Editing a nanobody against a PqqD family protein

The target was a PqqD family protein from Acidobacteriota, possibly a single domain of it: MYEVSTGVRSTRNEDGGIVLDIDHGQMFRLNPVGALILESLAKGSTETEIAKEISRQYSISEEMAAADVREFLGSLEQHKLVRAQQREKVS

The starting nanobody, numbered sequentially along its chain: EVQLVESGGGLVQAGGSLRLSCVASGILSTMSEIAWYRQPPGNERDWVATIFLSIIKYADSVKGRFTVSRDNAKNTLYLQMNSLEPEDTATYYCWDLFAGIWGQGTLVTVSS

A model of the two together, with the target as the first chain:
């Protein structure tokens, strides 16, 4: 499961979102779908829950939405905007 | 740092086909909404098509004639343009929302 990286701040509005990577001095733009994914992750939603919401809002299958969510989060990880939780468990 | 390079433009007769490519030096299709825009001579840039993950949208003027696809392994976005008309004459640009950058454009000229 991914979590938002320390030092990353984001905002969301009707047109999408902005992500600030304070530690690396970078700003990224997100469309409405990407902003929804990142905000939901920050609020503690699981990837499965996020995929269901995407499937509902954009009329794509849950399987397709799940693949999309995984691909998007992987891309954010490559930019160090999110990180994978390794063997740690949150109690 | 991401750079976008469009290619595949040229001169084609009306009714013909072209395939444009947009190659990224970074992560193109895995993080961002990527779009094709076109700028007809003497006019503003017009939206053509958008792809974000599995979600693809087209402008009404190109639906059924243009198809967007991508190859993640090559960091490449394609625009297949069929049944070309003189009104499709424009410089075609690739746009990466996440990085906030444009490519330099590739010129398509459709002769009558």

All structures and binding effects here, however believable, were computed rather than measured.

The first step, p.Ser54Leu/p.Leu97Glu/p.Phe98Tyr, was predicted to be severely damaging. No reliable complex emerged. In the starting binder, Ser54 in CDR2 hydrogen-bonded to target Asp68, while Leu97 and Phe98 in CDR3 lay against target Leu30 and its neighbours. Removing a hydroxyl from a polar site and adding polar groups to a greasy one could both have been costly.

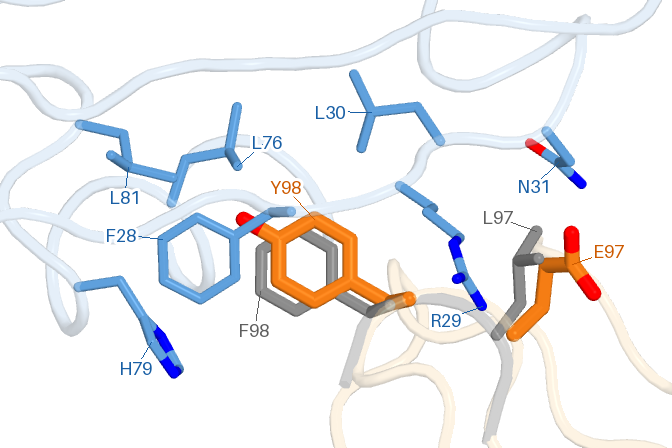
Binder edits p.Leu97Glu/p.Phe98Tyr, overlaid on the earlier pose near target Phe28, Arg29 and Leu30, with old side chains gray, new ones orange and target residues blue. These views use one predicted model apiece and draw its polar contacts as dashes; the text follows the consensus of the predictions, so the two can differ.

Predicted binding was also far weaker with p.Met31Glu/p.Phe52Tyr/p.Leu97Gly, which left the placement uncertain. Binder Met31 had touched target Ser75 and His79, and binder Phe52 had rested on target Asn31, Val33 and Phe72. Both became more polar while position 97 lost its side chain, so no single cause stood out.

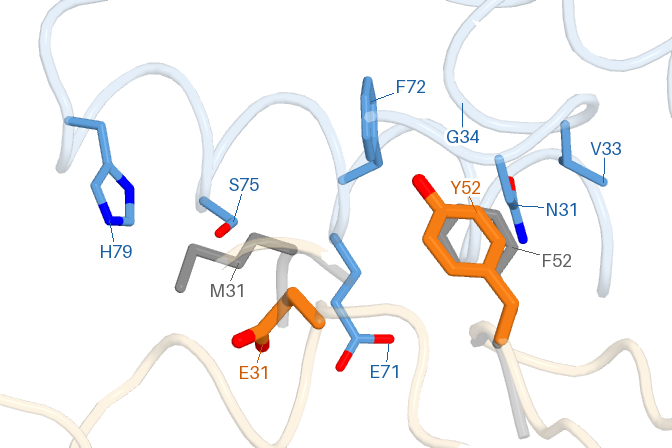
Binder edits p.Met31Glu/p.Phe52Tyr near target Val33, Phe72, Ser75 and His79.

The combination p.Leu53Tyr/p.Trp95Leu/p.Leu97Tyr was predicted to be tolerated, with little net change, and was not kept. The binder shifted: Tyr53 added target Phe72 to leucine's contacts with Asp68 and Glu71, but binder Tyr97 kept only target Asn31, and binder Glu33 lost its hydrogen bond there. Position 95 made no lasting contact. Gains and losses may have cancelled.

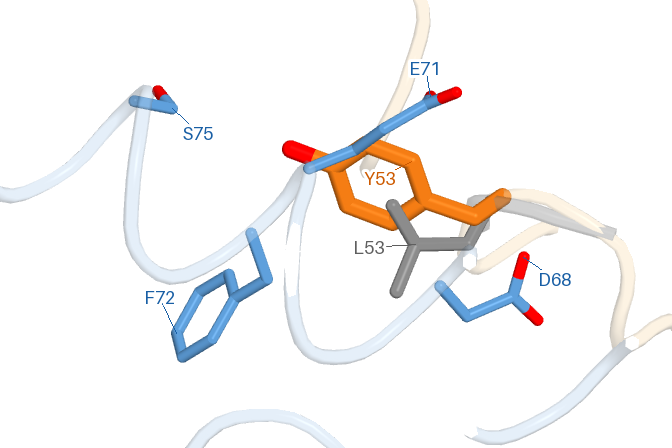
Binder edit p.Leu53Tyr beside target Asp68, Glu71 and Phe72.

With p.Met31Leu/p.Leu53Tyr, the design was expected to be a weaker binder. Binder Tyr53 again reached target Phe72 in a shifted pose, and binder Glu33 again left target Asn31. Leu31 in CDR1 lost methionine's hold on target Ser75 and His79, a possible reason for the decline.

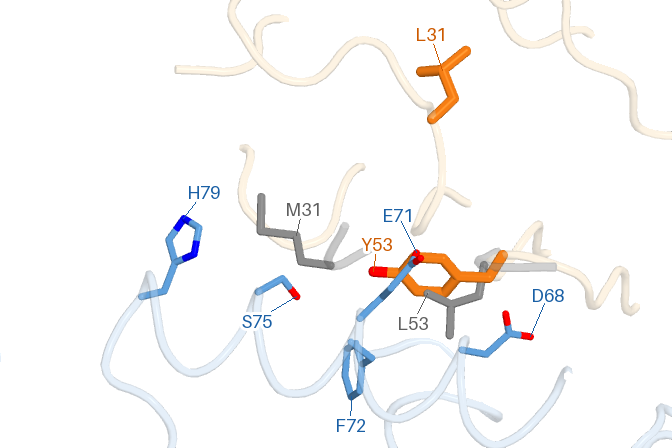
Binder edits p.Met31Leu/p.Leu53Tyr near target Glu71, Phe72, Ser75 and His79.

Next, p.Ile27Leu/p.Phe52Tyr/p.Phe98Tyr was predicted to be highly damaging. No dependable pose remained. Binder Ile27 had touched target His79, and binder Phe98 had nestled among target Phe28, Leu30, Leu76, His79 and Leu81. Such largely nonpolar surroundings may offer a tyrosine hydroxyl little in return for shedding water.

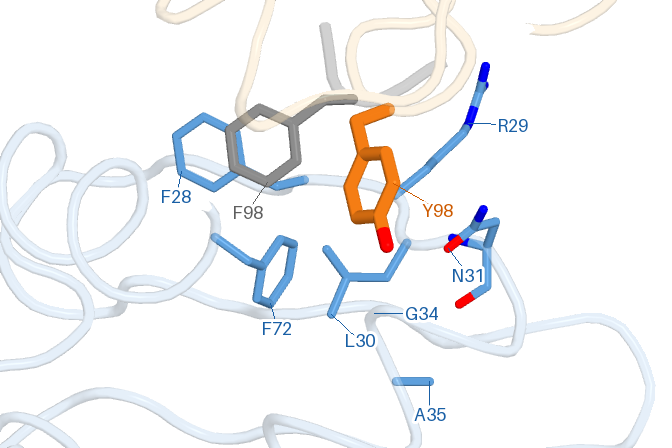
Binder edit p.Phe98Tyr, overlaid on the earlier pose near target Phe28, Arg29 and Leu30.

The CDR1 edits p.Leu28Ser/p.Thr30Ser/p.Met31Ile were predicted to be advantageous, and this design replaced the starting one as the current lead. Binder Ile31 added target Leu76 to Ser75 and His79, while binder Phe98 let go of Leu76 and His79. Binder Ser30 hydrogen-bonded to target Glu71 instead of Ser75, and binder Ser28 only grazed the surface. Branched isoleucine may have fitted this helix better, though its effect was not isolated.

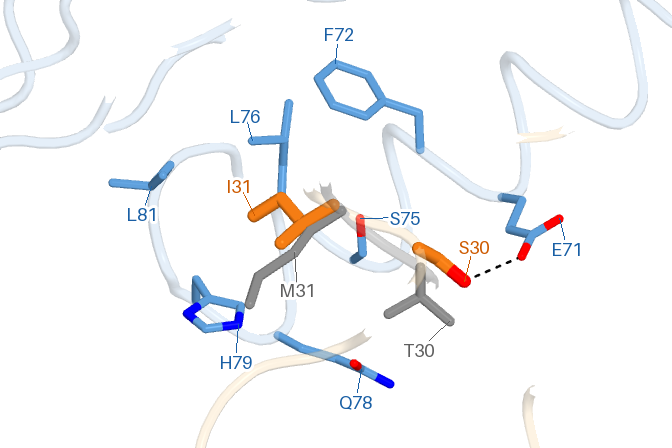
Binder edits p.Thr30Ser/p.Met31Ile against target Glu71, Ser75, Leu76 and His79.

Compared with this lead, p.Ser28Leu/p.Ser54Tyr/p.Phe98Trp was expected to be a much weaker binder. Its position on the target was unresolved. Larger rings may have crowded both binder Ser54's site at target Asp68 and the spot where binder Phe98 formed a backbone-to-backbone hydrogen bond with target Arg29.

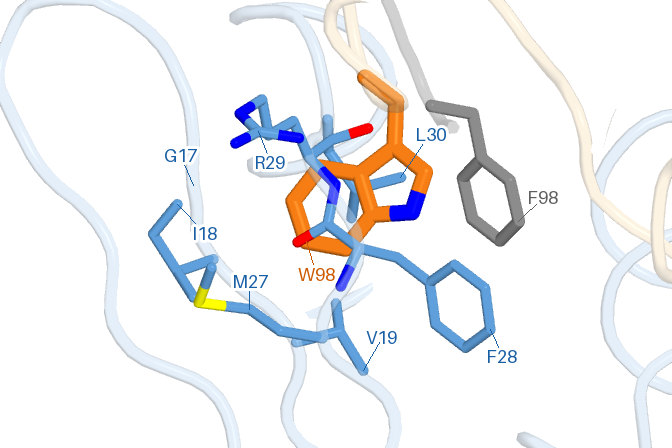
Binder edit p.Phe98Trp, overlaid on the earlier pose near target Phe28, Arg29 and Leu30.

For p.Ser28Leu/p.Ser30Thr/p.Glu33Asp, predicted binding fell sharply. No trustworthy complex was found. Two edits merely restored starting residues, while the third shortened the binder side chain that hydrogen-bonded to target Asn31. The earlier contacts did not explain so large a loss.

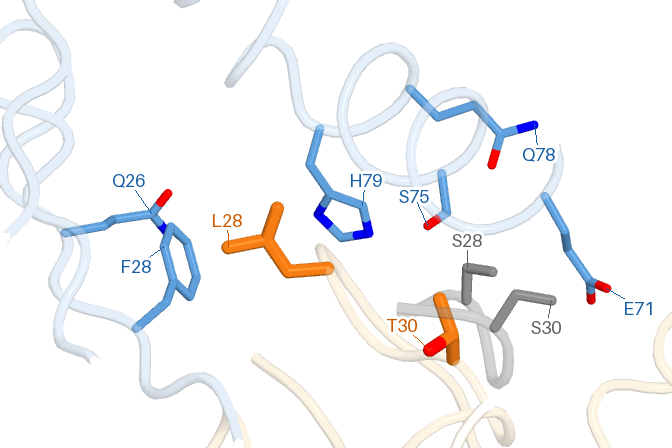
Binder edits p.Ser28Leu/p.Ser30Thr, overlaid on the earlier pose near target Glu71, Ser75 and His79.

The pair p.Ile34Met/p.Ile55Phe gave stronger predicted binding and became the current lead. Binder Phe55 in CDR2 retained isoleucine's contacts with target Val33 and Tyr58 and also reached Ile60. The broader ring probably covered this hydrophobic patch more fully. Binder position 34 had no steady contact before or after, but an indirect contribution remained possible.

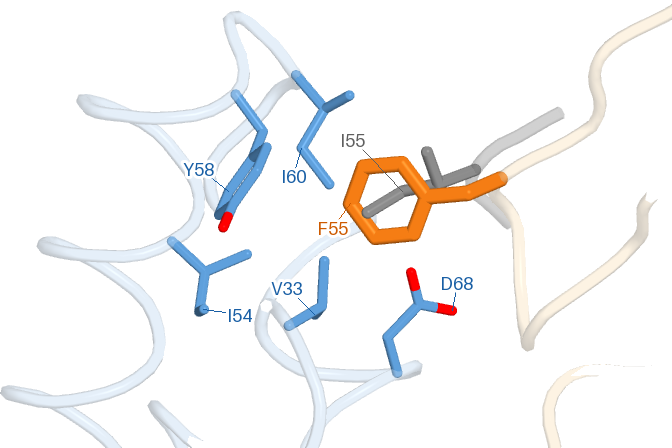
Binder edit p.Ile55Phe among target Val33, Tyr58 and Ile60.

The step p.Ser30His/p.Phe52Ile/p.Ser54His was predicted to be very damaging. The binder could not be placed with confidence. Histidines replaced small serines that had hydrogen-bonded to target Ser75 and Asp68 in this lead, and binder position 52 lost the ring lying against target Val33, Gly34 and Phe72. Crowding and lost packing were both plausible.

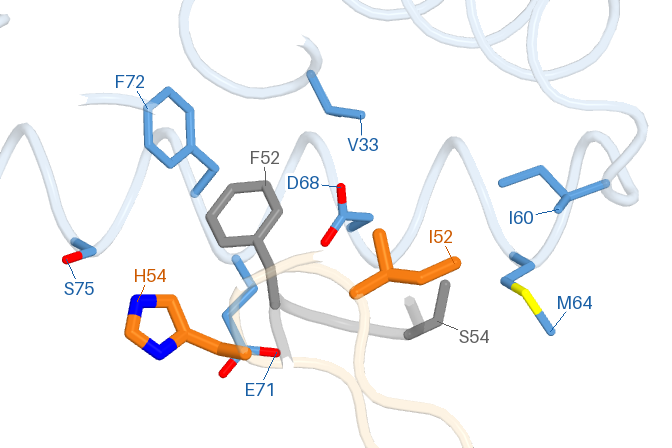
Binder edits p.Phe52Ile/p.Ser54His near target Val33, Met64, Asp68 and Phe72.

Predicted binding was much weaker for p.Phe52Met/p.Leu97Ile. Again no convincing pose formed. Both binder residues had flanked target Asn31, and both replacements were hydrophobic. This suggested that shape mattered at one or both sites, since methionine lacks a flat ring and isoleucine branches closer to the backbone than leucine.

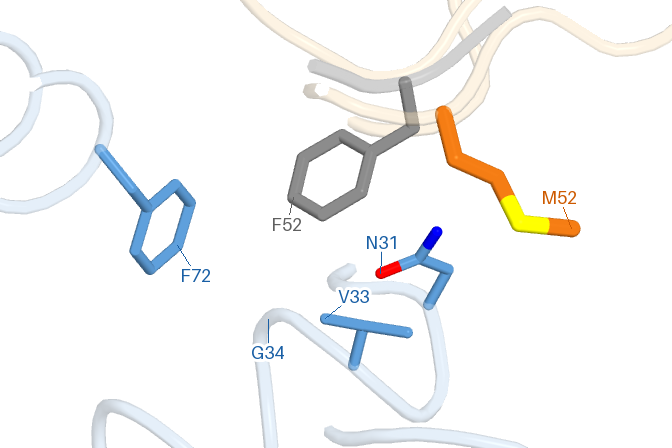
Binder edit p.Phe52Met, overlaid on the earlier pose near target Asn31, Val33, Gly34 and Phe72.

The variant p.Ser30Asn/p.Ser54Tyr/p.Leu97Asp was expected to be a far weaker binder. Its docking was uncertain. Both binder serines grew beside the target helix carrying Asp68 and Glu71, and a charge replaced the binder leucine next to target Leu30, where burying it would probably be costly.

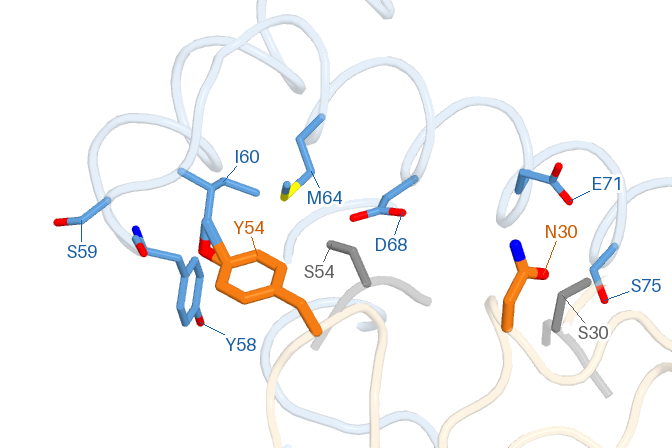
Binder edits p.Ser30Asn/p.Ser54Tyr near target Met64, Asp68, Glu71 and Ser75.

Together, p.Ser29Leu/p.Lys57Asp/p.Ala99Arg were predicted to be advantageous and were carried forward as the current lead. Binder Arg99 in CDR3 lay against target Phe28, which alanine had not engaged, and binder Ile31 gained a backbone hydrogen bond to target Ser75. Arginine's long, flat-ended side chain can pair well with an aromatic ring. Binder positions 29 and 57 made no lasting contacts but may have helped indirectly.

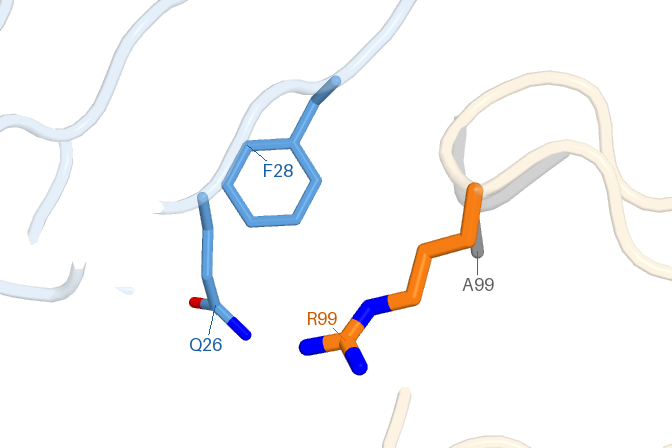
Binder edit p.Ala99Arg beside target Gln26 and Phe28.

Against that lead, p.Ile27Thr/p.Glu33Asp/p.Arg99Gly greatly weakened predicted binding. Binder Thr27 only brushed target His79, Gly99 lost target Phe28, and Leu97 slipped off target Leu30. Binder Ile31 also lost its bond to target Ser75, though binder Ser28 gained one. Because binder Asp33 still hydrogen-bonded to target Asn31, lost packing seemed the likelier cause.

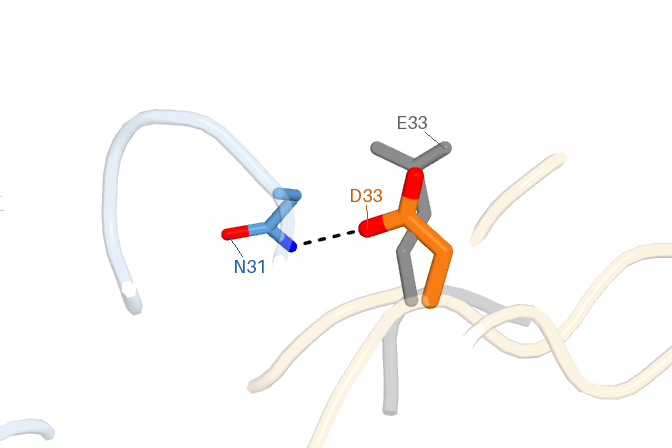
Binder edit p.Glu33Asp beside target Asn31.

The edits p.Ser28His/p.Ser30Leu/p.Phe52Tyr were predicted to be heavily damaging. Binder His28 settled against target Gln78 and His79, and binder Tyr52 kept phenylalanine's partners. However, binder Leu30 could not form serine's hydrogen bond to target Glu71, and binder Leu53 lost touch with that residue. The missing bond or a poorly accommodated tyrosine hydroxyl may have outweighed the new packing.

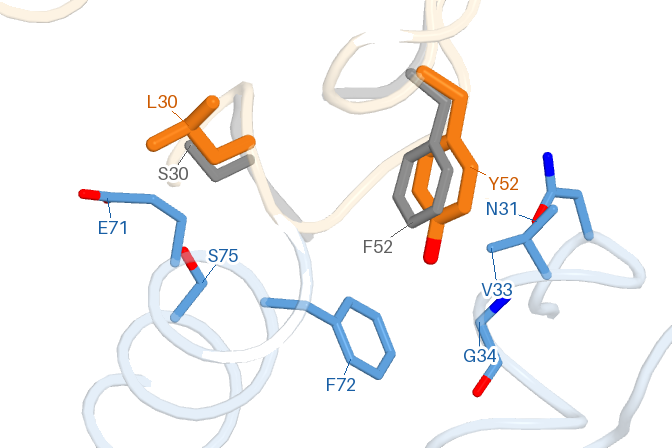
Binder edits p.Ser30Leu/p.Phe52Tyr near target Asn31, Val33, Glu71 and Phe72.

With p.Phe52Trp/p.Leu53Asn/p.Ser54Lys in CDR2, a much weaker binder was expected. No credible arrangement emerged. Binder Leu53 had lain along target Asp68, Glu71 and Phe72, and it became polar as both its neighbours grew. Lysine could in principle pair with target Asp68, but any such attraction did not rescue the combination.

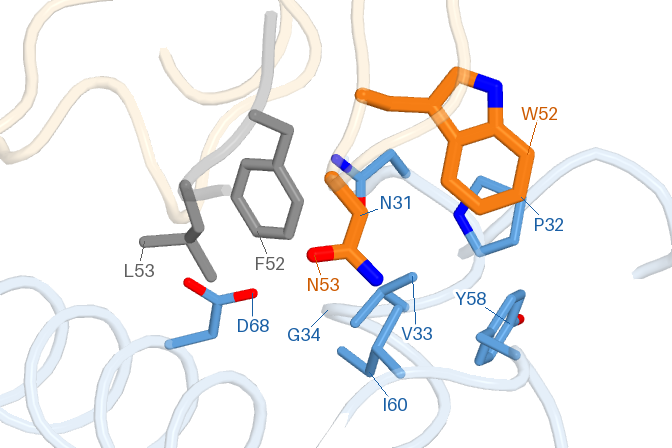
Binder edits p.Phe52Trp/p.Leu53Asn near target Asn31, Val33 and Asp68.

For p.Ser30Met/p.Glu33Tyr, predicted binding was far weaker. The model gave no dependable complex. In the lead, binder Ser30 and Glu33 hydrogen-bonded to target Glu71 and Asn31, respectively, and the bulkier replacements may have disrupted either link.

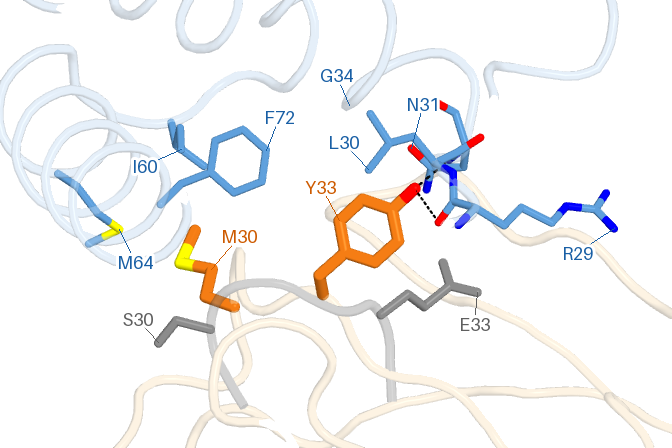
Binder edits p.Ser30Met/p.Glu33Tyr, with target Arg29, Asn31 and Phe72 drawn.

The best design combined p.Leu28Ser/p.Thr30Ser/p.Met31Ile, p.Ile34Met/p.Ile55Phe and p.Ser29Leu/p.Lys57Asp/p.Ala99Arg. It was expected to be a far stronger binder than the start, and its interface was modelled with confidence: EVQLVESGGGLVQAGGSLRLSCVASGISLSISEMAWYRQPPGNERDWVATIFLSFIDYADSVKGRFTVSRDNAKNTLYLQMNSLEPEDTATYYCWDLFRGIWGQGTLVTVSS

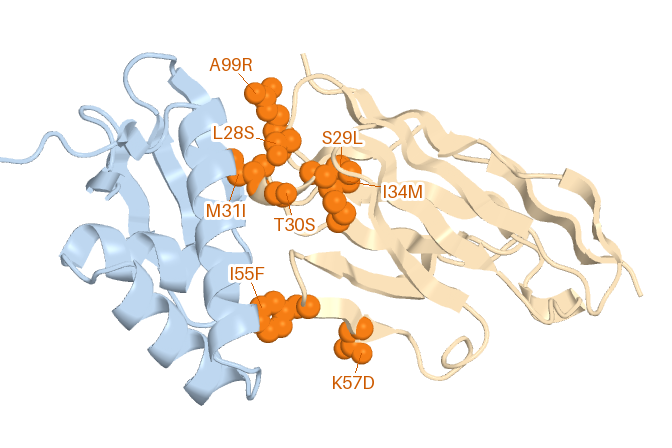
The whole final complex, with the target pale blue, the binder pale orange and side chains differing from the start as orange spheres.

The predictions favored closely fitting hydrophobic side chains on the binder: Ile27 at target His79, Ile31 at Ser75 and Leu76, Phe52 at Val33 and Phe72, Leu53 along Asp68 to Phe72, and Phe55 at Tyr58 and Ile60. Along the target strand from Phe28 to Leu30, they favored binder Leu97, Phe98 with its backbone hydrogen bond, and Arg99.

Polar links completed the modelled interface. Small serines at binder positions 30 and 54 bonded to target Glu71 and Asp68, and binder Glu33 bonded to target Asn31. Target Glu71 also formed a salt bridge with binder framework Arg70 and a hydrogen bond with Asn72.

Since edits always came in groups, advice on individual positions remained an inference. The predictions favored extending nonpolar contact at binder positions 31, 55 and 99, while avoiding bulk at 30 and 54, acidic residues at 97, and any replacement of Phe52, Phe98 or Glu33.